# Minibinder substitutions against a FAS1-like dehydratase domain-containing protein

The target is a FAS1-like dehydratase domain-containing protein.

Target sequence: MTVITEELNNHVGAELPPFEFEISRGDLKKYAVATGQRLERYLNGDEAPLLYLFAAMMPVLPLDRLLPDGRQPDSGLMPPLPLNRIMAGGSEYQIHRKVYVGDVLVCRQKLVEVFEKSGSEGPLLFLIFENRFETRDGEPVVTERLTRIAR

Starting binder: GSDQREVITLDYIGPDGRRRRARLDIVTRPDGVEHATGSDRDLDAPDDPDSVTDLDPQDVARIIFTFFDRYRLR

Computed backbone of the complex, before any changes:
């Protein structure tokens, strides 16, 4: 049975409003220590390691606003689904240039693909999200492709 | 060529007061493309088959950033 409806397909291409953020030295230093980085350019807060971008751009929430396992609430880009269990499917990253302290980046988030595969316990719905990080001039910095799987 | 792998973990106390382990696995392929997966484990429920939750790498990175200096387990 196909779980992809025309309504669900109409969500492909949906985007959140773009948002802008600046790379701060204090947060870079904190992240480098927290993630065990050893290179001085990370420890001094001069350059961002890959996943810092995603930590830094999220709002800081008090503990009572987080999910029980420490995650933040949904961003609003996930469409309504006929399936209840959402699993992470991993992410891939294309790095177009390094990110440095003081950089100002614009992030654009989009649902780019939805498709179905047959699983042993019924259909699996795949949703592919794209997060593009660019300079204000539109030069690409990092592109993330994030997969979520519903069943 | 061979993949390069990095694993990052943080043991912390979650918002519900339970001990948890955030884990981030990063694989860099020979062509330079990076692939990441994340998970979180409820350390207070070791016998529960659902004690491990797969998470987006973004969520794990945020957990690590949020909880490192406030709630890190010893």
């Amino acid at each position: 049975m196909t779980v992809i409806t025309e309504e669900l397909n109409n969500h492909v291409g949906a985007e959140l409003p773009p948002f802008e953020f600046e790379i701060s030295r204090g947060d870079l230093k904190k992240y480098a220590v927290a993630t065990g980085q050893r290179l001085e350019r990370y420890l001094n807060g001069d350059e961002a390691p890959l996943l810092y971008l995603f930590a830094a751009m999220m709002p800081v929430l008090p503990l009572d606003r987080l999910l029980p396992d420490g995650r933040q609430p949904d961003s609003g880009l996930m469409p309504p689904l006929p399936l209840n269990r959402i699993m992470a499917g991993g992410s891939e990253y294309q790095i177009h240039r390094k990110v440095y302290v003081g950089d100002v980046l614009v992030c654009r988030q989009k649902l780019v693909e939805v498709f179905e595969k047959s699983g042993s316990e019924g259909p699996l719905l795949f949703l592919i999200f794209e997060n593009r990080f660019e300079t204000r001039d539109g030069e690409p910095v990092v592109t993330e492709r994030l997969t979520r799987i519903a069943r | 060529g061979s993949d390069q792998r990095e694993v990052i973990t943080l043991d912390y106390i979650g918002p519900d007061g339970r001990r948890r382990r955030a884990r981030l696995d990063i694989v860099t392929r020979p062509d330079g493309v990076e692939h990441a997966t994340g998970s979180d484990r409820d350390l207070d429920a070791p016998d529960d088959p659902d004690s491990v939750t797969d998470l987006d790498p973004q969520d794990v990175a945020r957990i690590i950033f949020t909880f490192f200096d406030r709630y890190r387990l010893r």

Every structure and change in binding here comes from computational prediction, not from laboratory measurement.

## Candidate 1: T37S and F68M

Is the T37S/F68M variant predicted to bind worse than the starting design?

Prediction: No, they are comparable, and the starting design stays.

In the binder's third strand, residue 37 only grazes target Gly90, whether it is threonine or serine. On the binder's helix, Phe68 rests against target Val33 and Ala34, whereas Met68 reaches target Lys30 and Tyr31. A flexible, nonpolar methionine may compensate by finding different packing nearby.

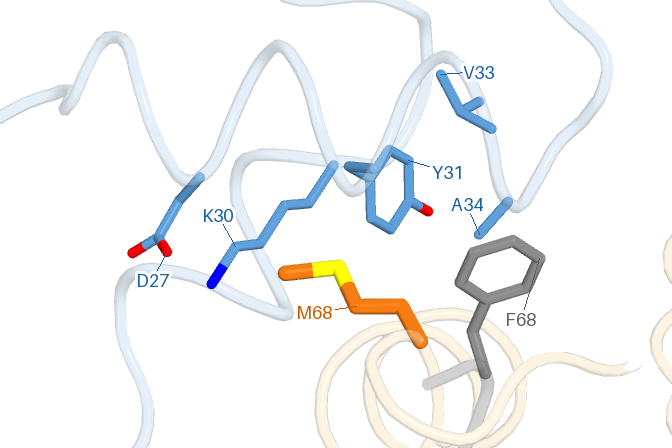
F68M near target Lys30, Tyr31, Val33 and Ala34, with the old side chain gray, the new one orange and target residues blue. Only one of the repeated predictions is pictured each time, with dashes for its possible hydrogen bonds; the text goes by what most predictions agree on, which may be fewer bonds.

## Candidate 2: F65R

Is F65R worth making?

Prediction: Probably not. Binding is expected to fall.

The binder's helical Phe65 nestles among target Asp27, Lys30, Tyr31 and Ala55, and its backbone hydrogen-bonds to that lysine. The arginine variant cannot be placed reliably. A charged, flexible chain is probably a poor replacement for the ring.

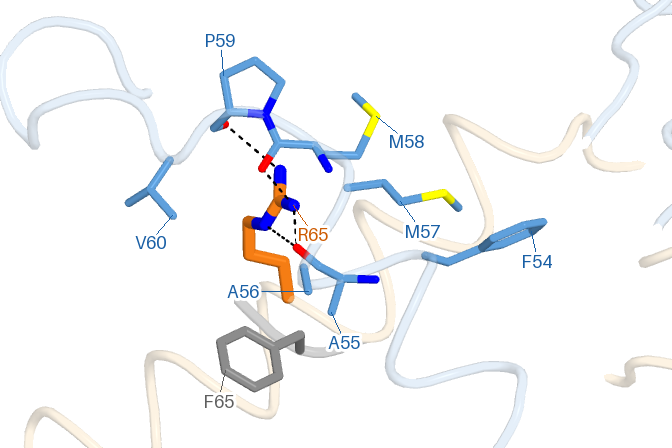
F65R, with the target stretch from Phe54 to Val60.

## Candidate 3: P15M and A36N

How do P15M and A36N change predicted binding?

Prediction: They erode it.

Binder Pro15 sits in a loop against target Leu63, Leu66 and Gly70, while binder Ala36, in the third strand, pairs its backbone with target Ser91. The variant has no dependable pose. Either a looser loop or disturbed strand pairing could be responsible.

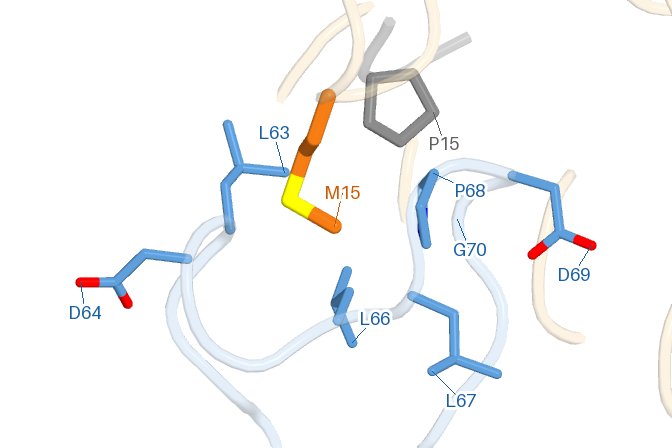
P15M beside target Leu63, Leu66, Pro68 and Gly70.

## Candidate 4: Q58I

Would ordering Q58I give a better binder?

Prediction: No, a far worse one is expected.

Gln58 on the binder's helix lies against target Phe54. An aromatic neighbor might seem to invite a hydrophobic partner, yet isoleucine leaves the binding mode uncertain. It branches close to the backbone, which may fit badly in this part of the helix.

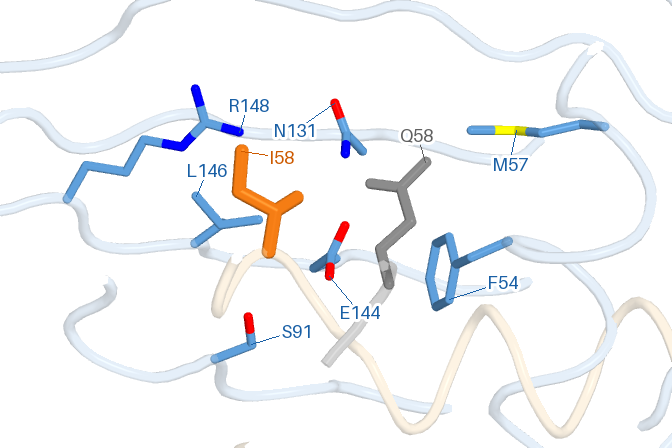
Q58I laid onto the earlier design's pose, near target Phe54, Ser91 and Leu146.

## Candidate 5: F67Y

Is modelled binding lower or higher after F67Y?

Prediction: Neither. It is essentially the same, and the substitution is not kept.

The binder's helical Phe67 meets target Leu63, Leu66 and Gly70. Tyrosine adds a hydroxyl and only brushes target Pro68, Asp69 and Gly70. The contacts do not explain why the lost packing costs so little.

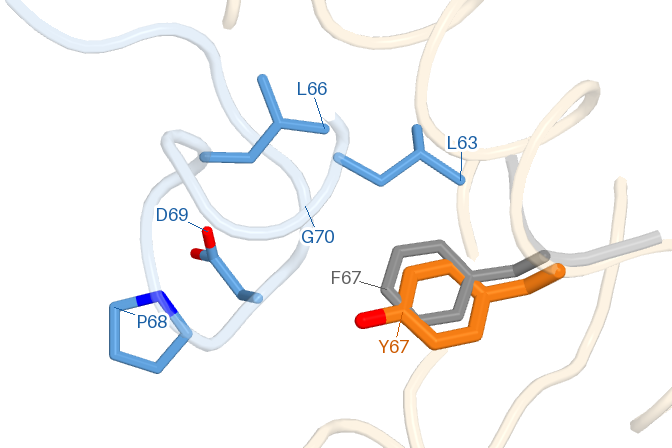
F67Y with target Leu63, Leu66, Pro68, Asp69 and Gly70.

## Candidate 6: F67V

Should F67V be avoided?

Prediction: Yes, computed binding drops.

Valine removes the binder's ring from beside target Leu63 and Leu66, and no trustworthy pose emerges. Since tyrosine is tolerated, this position may need a large aromatic side chain, or may suffer from valine's weak tendency to form helices.

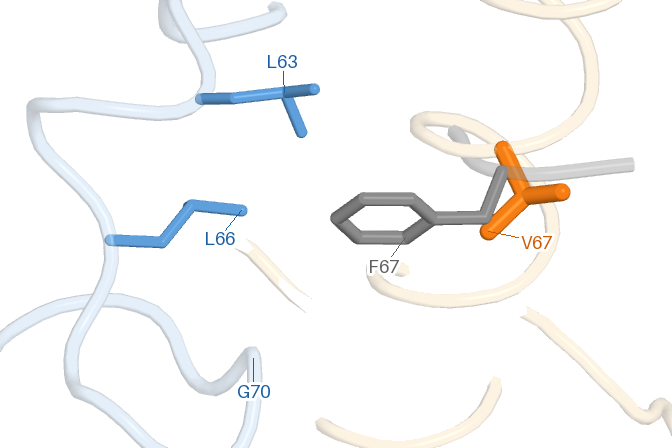
F67V near target Leu63, Leu66 and Gly70.

## Candidate 7: E34V

Is E34V predicted to bind worse than the starting design, still the best design so far?

Prediction: No, it is far better, and E34V is carried forward.

Binder residue 34, in the third strand, touches target Leu50 and shares a backbone hydrogen bond with target Tyr93. Valine keeps both interactions and adds packing against that tyrosine. It favors strands and carries no charge, so it plausibly suits these hydrophobic neighbors better than glutamate. The gain comes despite a lost salt bridge between binder Arg29 and target Glu92.

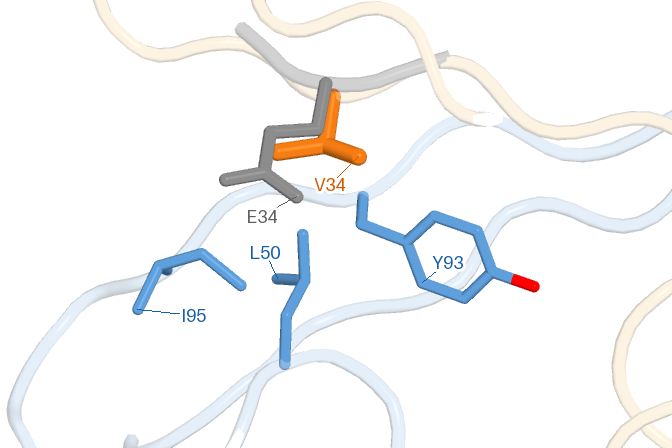
E34V with target Leu50, Tyr93 and Ile95.

## Candidate 8: Q58S and R62Y

Are Q58S and R62Y worth adding?

Prediction: Probably, yes. A gain in binding is expected, and both are kept.

On the binder's helix, Arg62 contacts target Met58. Tyr62 retains that contact, extends to target Leu66, Arg71 and Gln72, and hydrogen-bonds to the backbone of target Pro59. Binder Ser58 still meets target Phe54 but gives up glutamine's contact with target Leu146. The ring's broader packing is a plausible source of the gain, though neither substitution is tested alone.

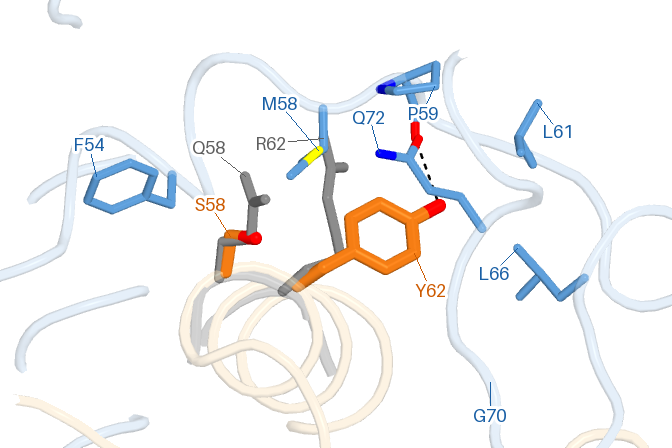
R62Y and Q58S among target Phe54, Met58, Pro59, Leu66 and Gln72.

## Candidate 9: S58V and F68L

What do S58V and F68L do to predicted binding?

Prediction: They weaken it sharply.

Binder Val58 touches target Phe54, as serine does. Binder Leu68 keeps target Ala34 but trades Val33 for Lys30, and binder Phe65 loses its packing and hydrogen bond with that lysine. Valine's branching recalls Q58I, but either substitution could be at fault.

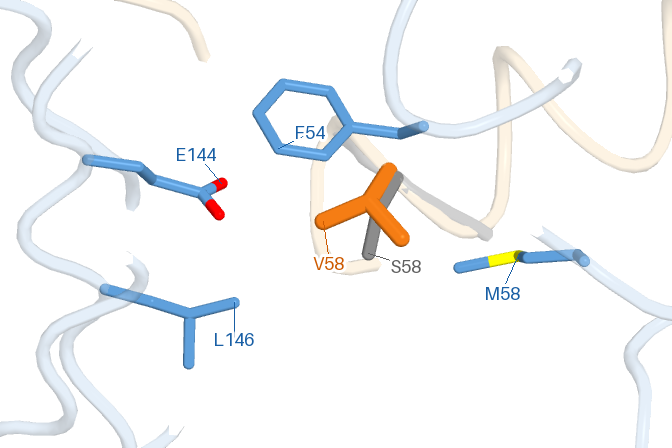
S58V near target Phe54, Met58, Glu144 and Leu146.

## Candidate 10: I64V and F68D

Would ordering I64V with F68D improve on the best design so far?

Prediction: No, a much worse binder is expected.

The binder's Ile64 and Phe68 both cover Ala34 on a target helix, with the ring also reaching target Val33. The variant's placement is unresolved. Shortening one side chain and putting a charge on the other probably leaves this nonpolar patch poorly matched.

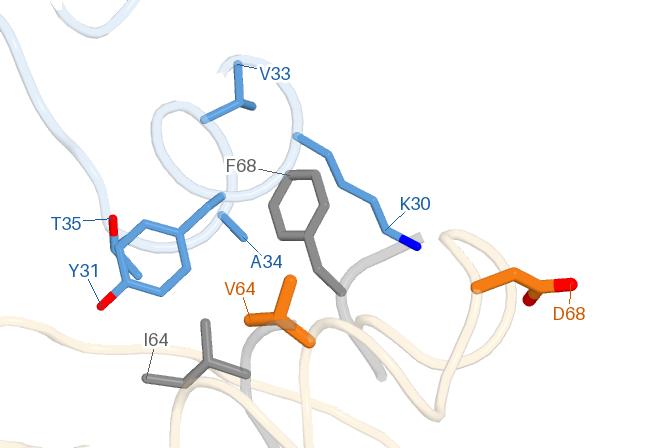
I64V and F68D with target Lys30, Tyr31, Val33, Ala34 and Thr35.

## Candidate 11: R20M

Is computed binding lower or higher after R20M?

Prediction: Lower.

Arg20, in the binder's second strand, lies against target Asp69. Methionine finds no lasting contact, and the backbone hydrogen bond between binder Asp16 and target Pro68 disappears. Contact from position 20 may help hold the binder against this target loop.

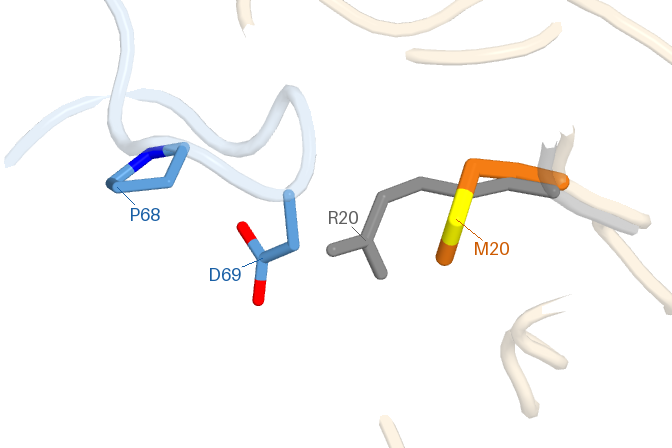
R20M beside target Pro68 and Asp69.

## Candidate 12: G32L and Y71N

Should the combination of G32L and Y71N be avoided?

Prediction: Yes, modelled binding drops steeply.

Gly32 in the binder's third strand skims target Tyr93 and Ile95, while Tyr71, just beyond the binder's helix, leans on target Leu63. Neither replacement holds a steady contact, and the binder shifts position. Added bulk at 32, the missing ring at 71, or both could be the cause.

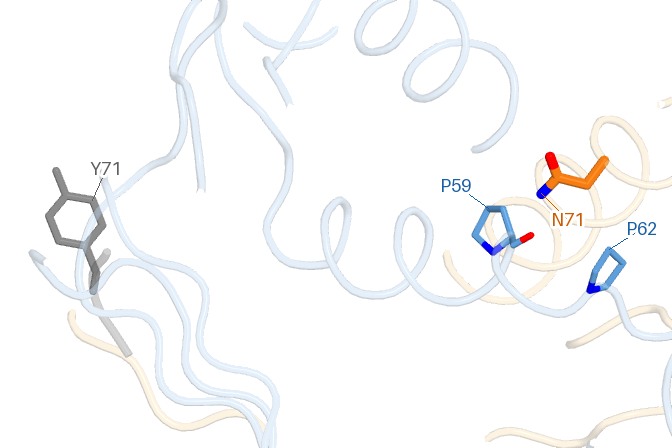
Y71N, with the old binder laid onto the new pose, near target Pro59 and Pro62.

## Candidate 13: D56E and S58W

Is D56E/S58W predicted to bind worse than the best design so far?

Prediction: Yes, far worse.

Just before the binder's helix, Glu56 preserves aspartate's salt bridge to target Arg148, but its packing moves from target Leu146 to Ala88 and Arg148. Binder Trp58 reaches beyond target Phe54 to Met58 and Leu146. Elsewhere, binder Glu6 and Tyr12 lose their hydrogen bonds to target Gln37 and Asp69, respectively. The larger side chains may gain local contacts at the expense of the overall fit.

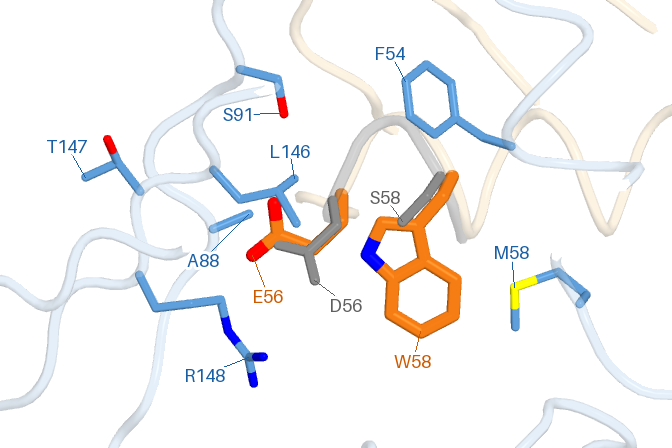
D56E and S58W among target Phe54, Met58, Ala88, Leu146 and Arg148.

## Candidate 14: D16P

Is D16P worth a try?

Prediction: Probably not. A large fall in binding is expected.

The binder's loop residue Asp16 touches target Pro68 and forms a backbone hydrogen bond with it. Proline loses both interactions, and neighboring binder Pro15 parts from target Leu66 and Pro68. Proline has no backbone NH and restricts loop shape, either of which could explain the loss.

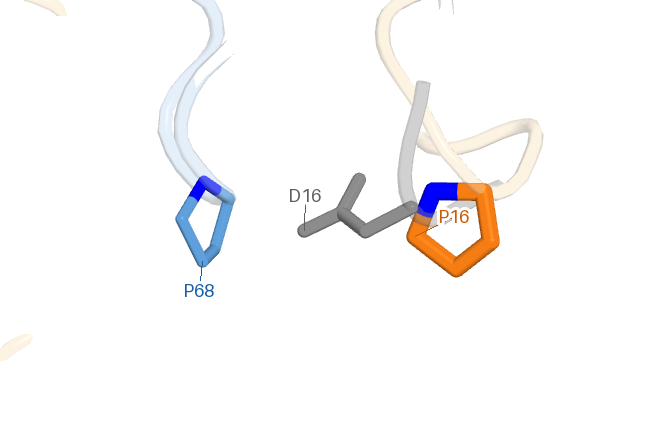
D16P beside target Pro68.

## Candidate 15: G14E and Y71F

How does modelled binding respond to G14E and Y71F?

Prediction: It deteriorates greatly.

Gly14, in the binder's first strand, lightly touches target Pro68, and binder Tyr71 contacts target Leu63. The variant yields no reliable arrangement. Glutamate may disrupt a backbone shape that glycine allows, but the missing tyrosine hydroxyl could also matter.

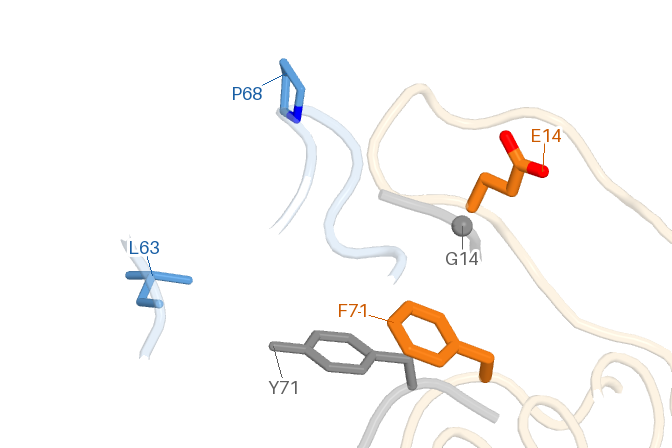
Y71F and G14E with target Leu63 and Pro68.

## Candidate 16: R20Y and D40V

Would ordering R20Y with D40V give a better binder?

Prediction: Yes, a better one is expected, and both substitutions are carried forward.

Binder Tyr20 lies against target Pro68 as well as Asp69, which arginine already reaches. In the binder's third strand, Val40 settles against target Asp69, which the original aspartate only grazes. Aromatic rings often pack well against proline, and removing a negative charge near an aspartate may ease repulsion. The two contributions cannot be separated here.

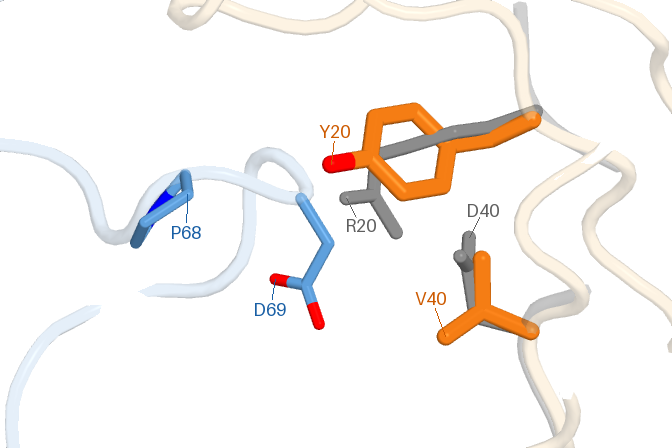
R20Y and D40V beside target Pro68 and Asp69.

## Candidate 17: I8N

Is predicted binding lower or higher after I8N?

Prediction: Neither. It is about the same, so the binder keeps Ile8.

In the binder's first strand, both side chains touch target Thr35, and asparagine adds a hydrogen bond to its backbone. Meanwhile, binder Val40 loses contact with target Asp69. The new bond may merely repay the cost of drawing a polar group out of water.

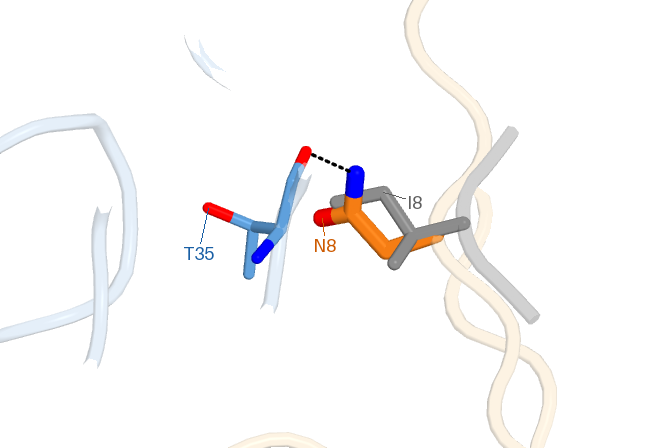
I8N next to target Thr35.

## What the predictions favor for this target

The best design overall is candidate 16, which carries R20Y, E34V, D40V, Q58S and R62Y. It is predicted to bind far better than the start, with a confidently modelled interface.

Final binder: GSDQREVITLDYIGPDGRRYRARLDIVTRPDGVVHATGSVRDLDAPDDPDSVTDLDPSDVAYIIFTFFDRYRLR

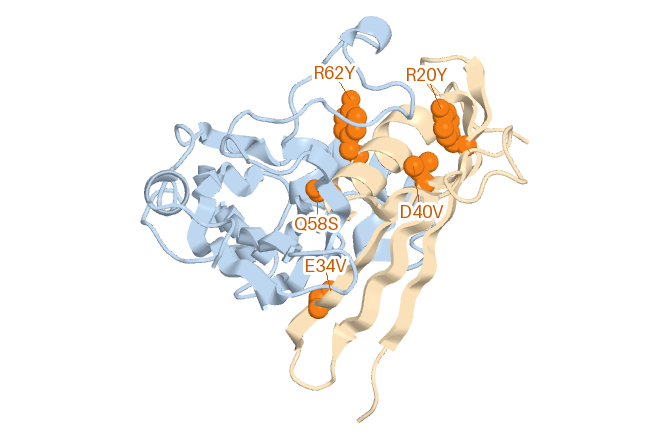
The final complex, with the target pale blue, the binder pale orange and side chains that differ from the start as orange spheres.

Along the binder's third strand, the predictions favor backbone pairing of residues 34 and 36 with target Tyr93 and Ser91. A nonpolar, strand-forming valine at 34 is the only improvement traced to a single substitution.

On the binder's helix, they favor aromatic rings at 62, 65 and 67, and nonpolar cover from Ile64 and Phe68 over target Ala34. Methionine appears tolerable at 68. Binder position 58 fares best with polar serine or glutamine, while nearby Asp56 supplies a salt bridge to target Arg148.

Around the target loop from Leu63 to Gly70, they favor the binder's Tyr20 and Val40 together, with Gly14, Pro15, Asp16 and Tyr71 left in place.

The predictions argue against proline at binder position 16, methionine at 20, isoleucine at 58, arginine at 65 and valine at 67. Valine or tryptophan at 58 and leucine or aspartate at 68 also look risky, although each is tested only alongside another substitution.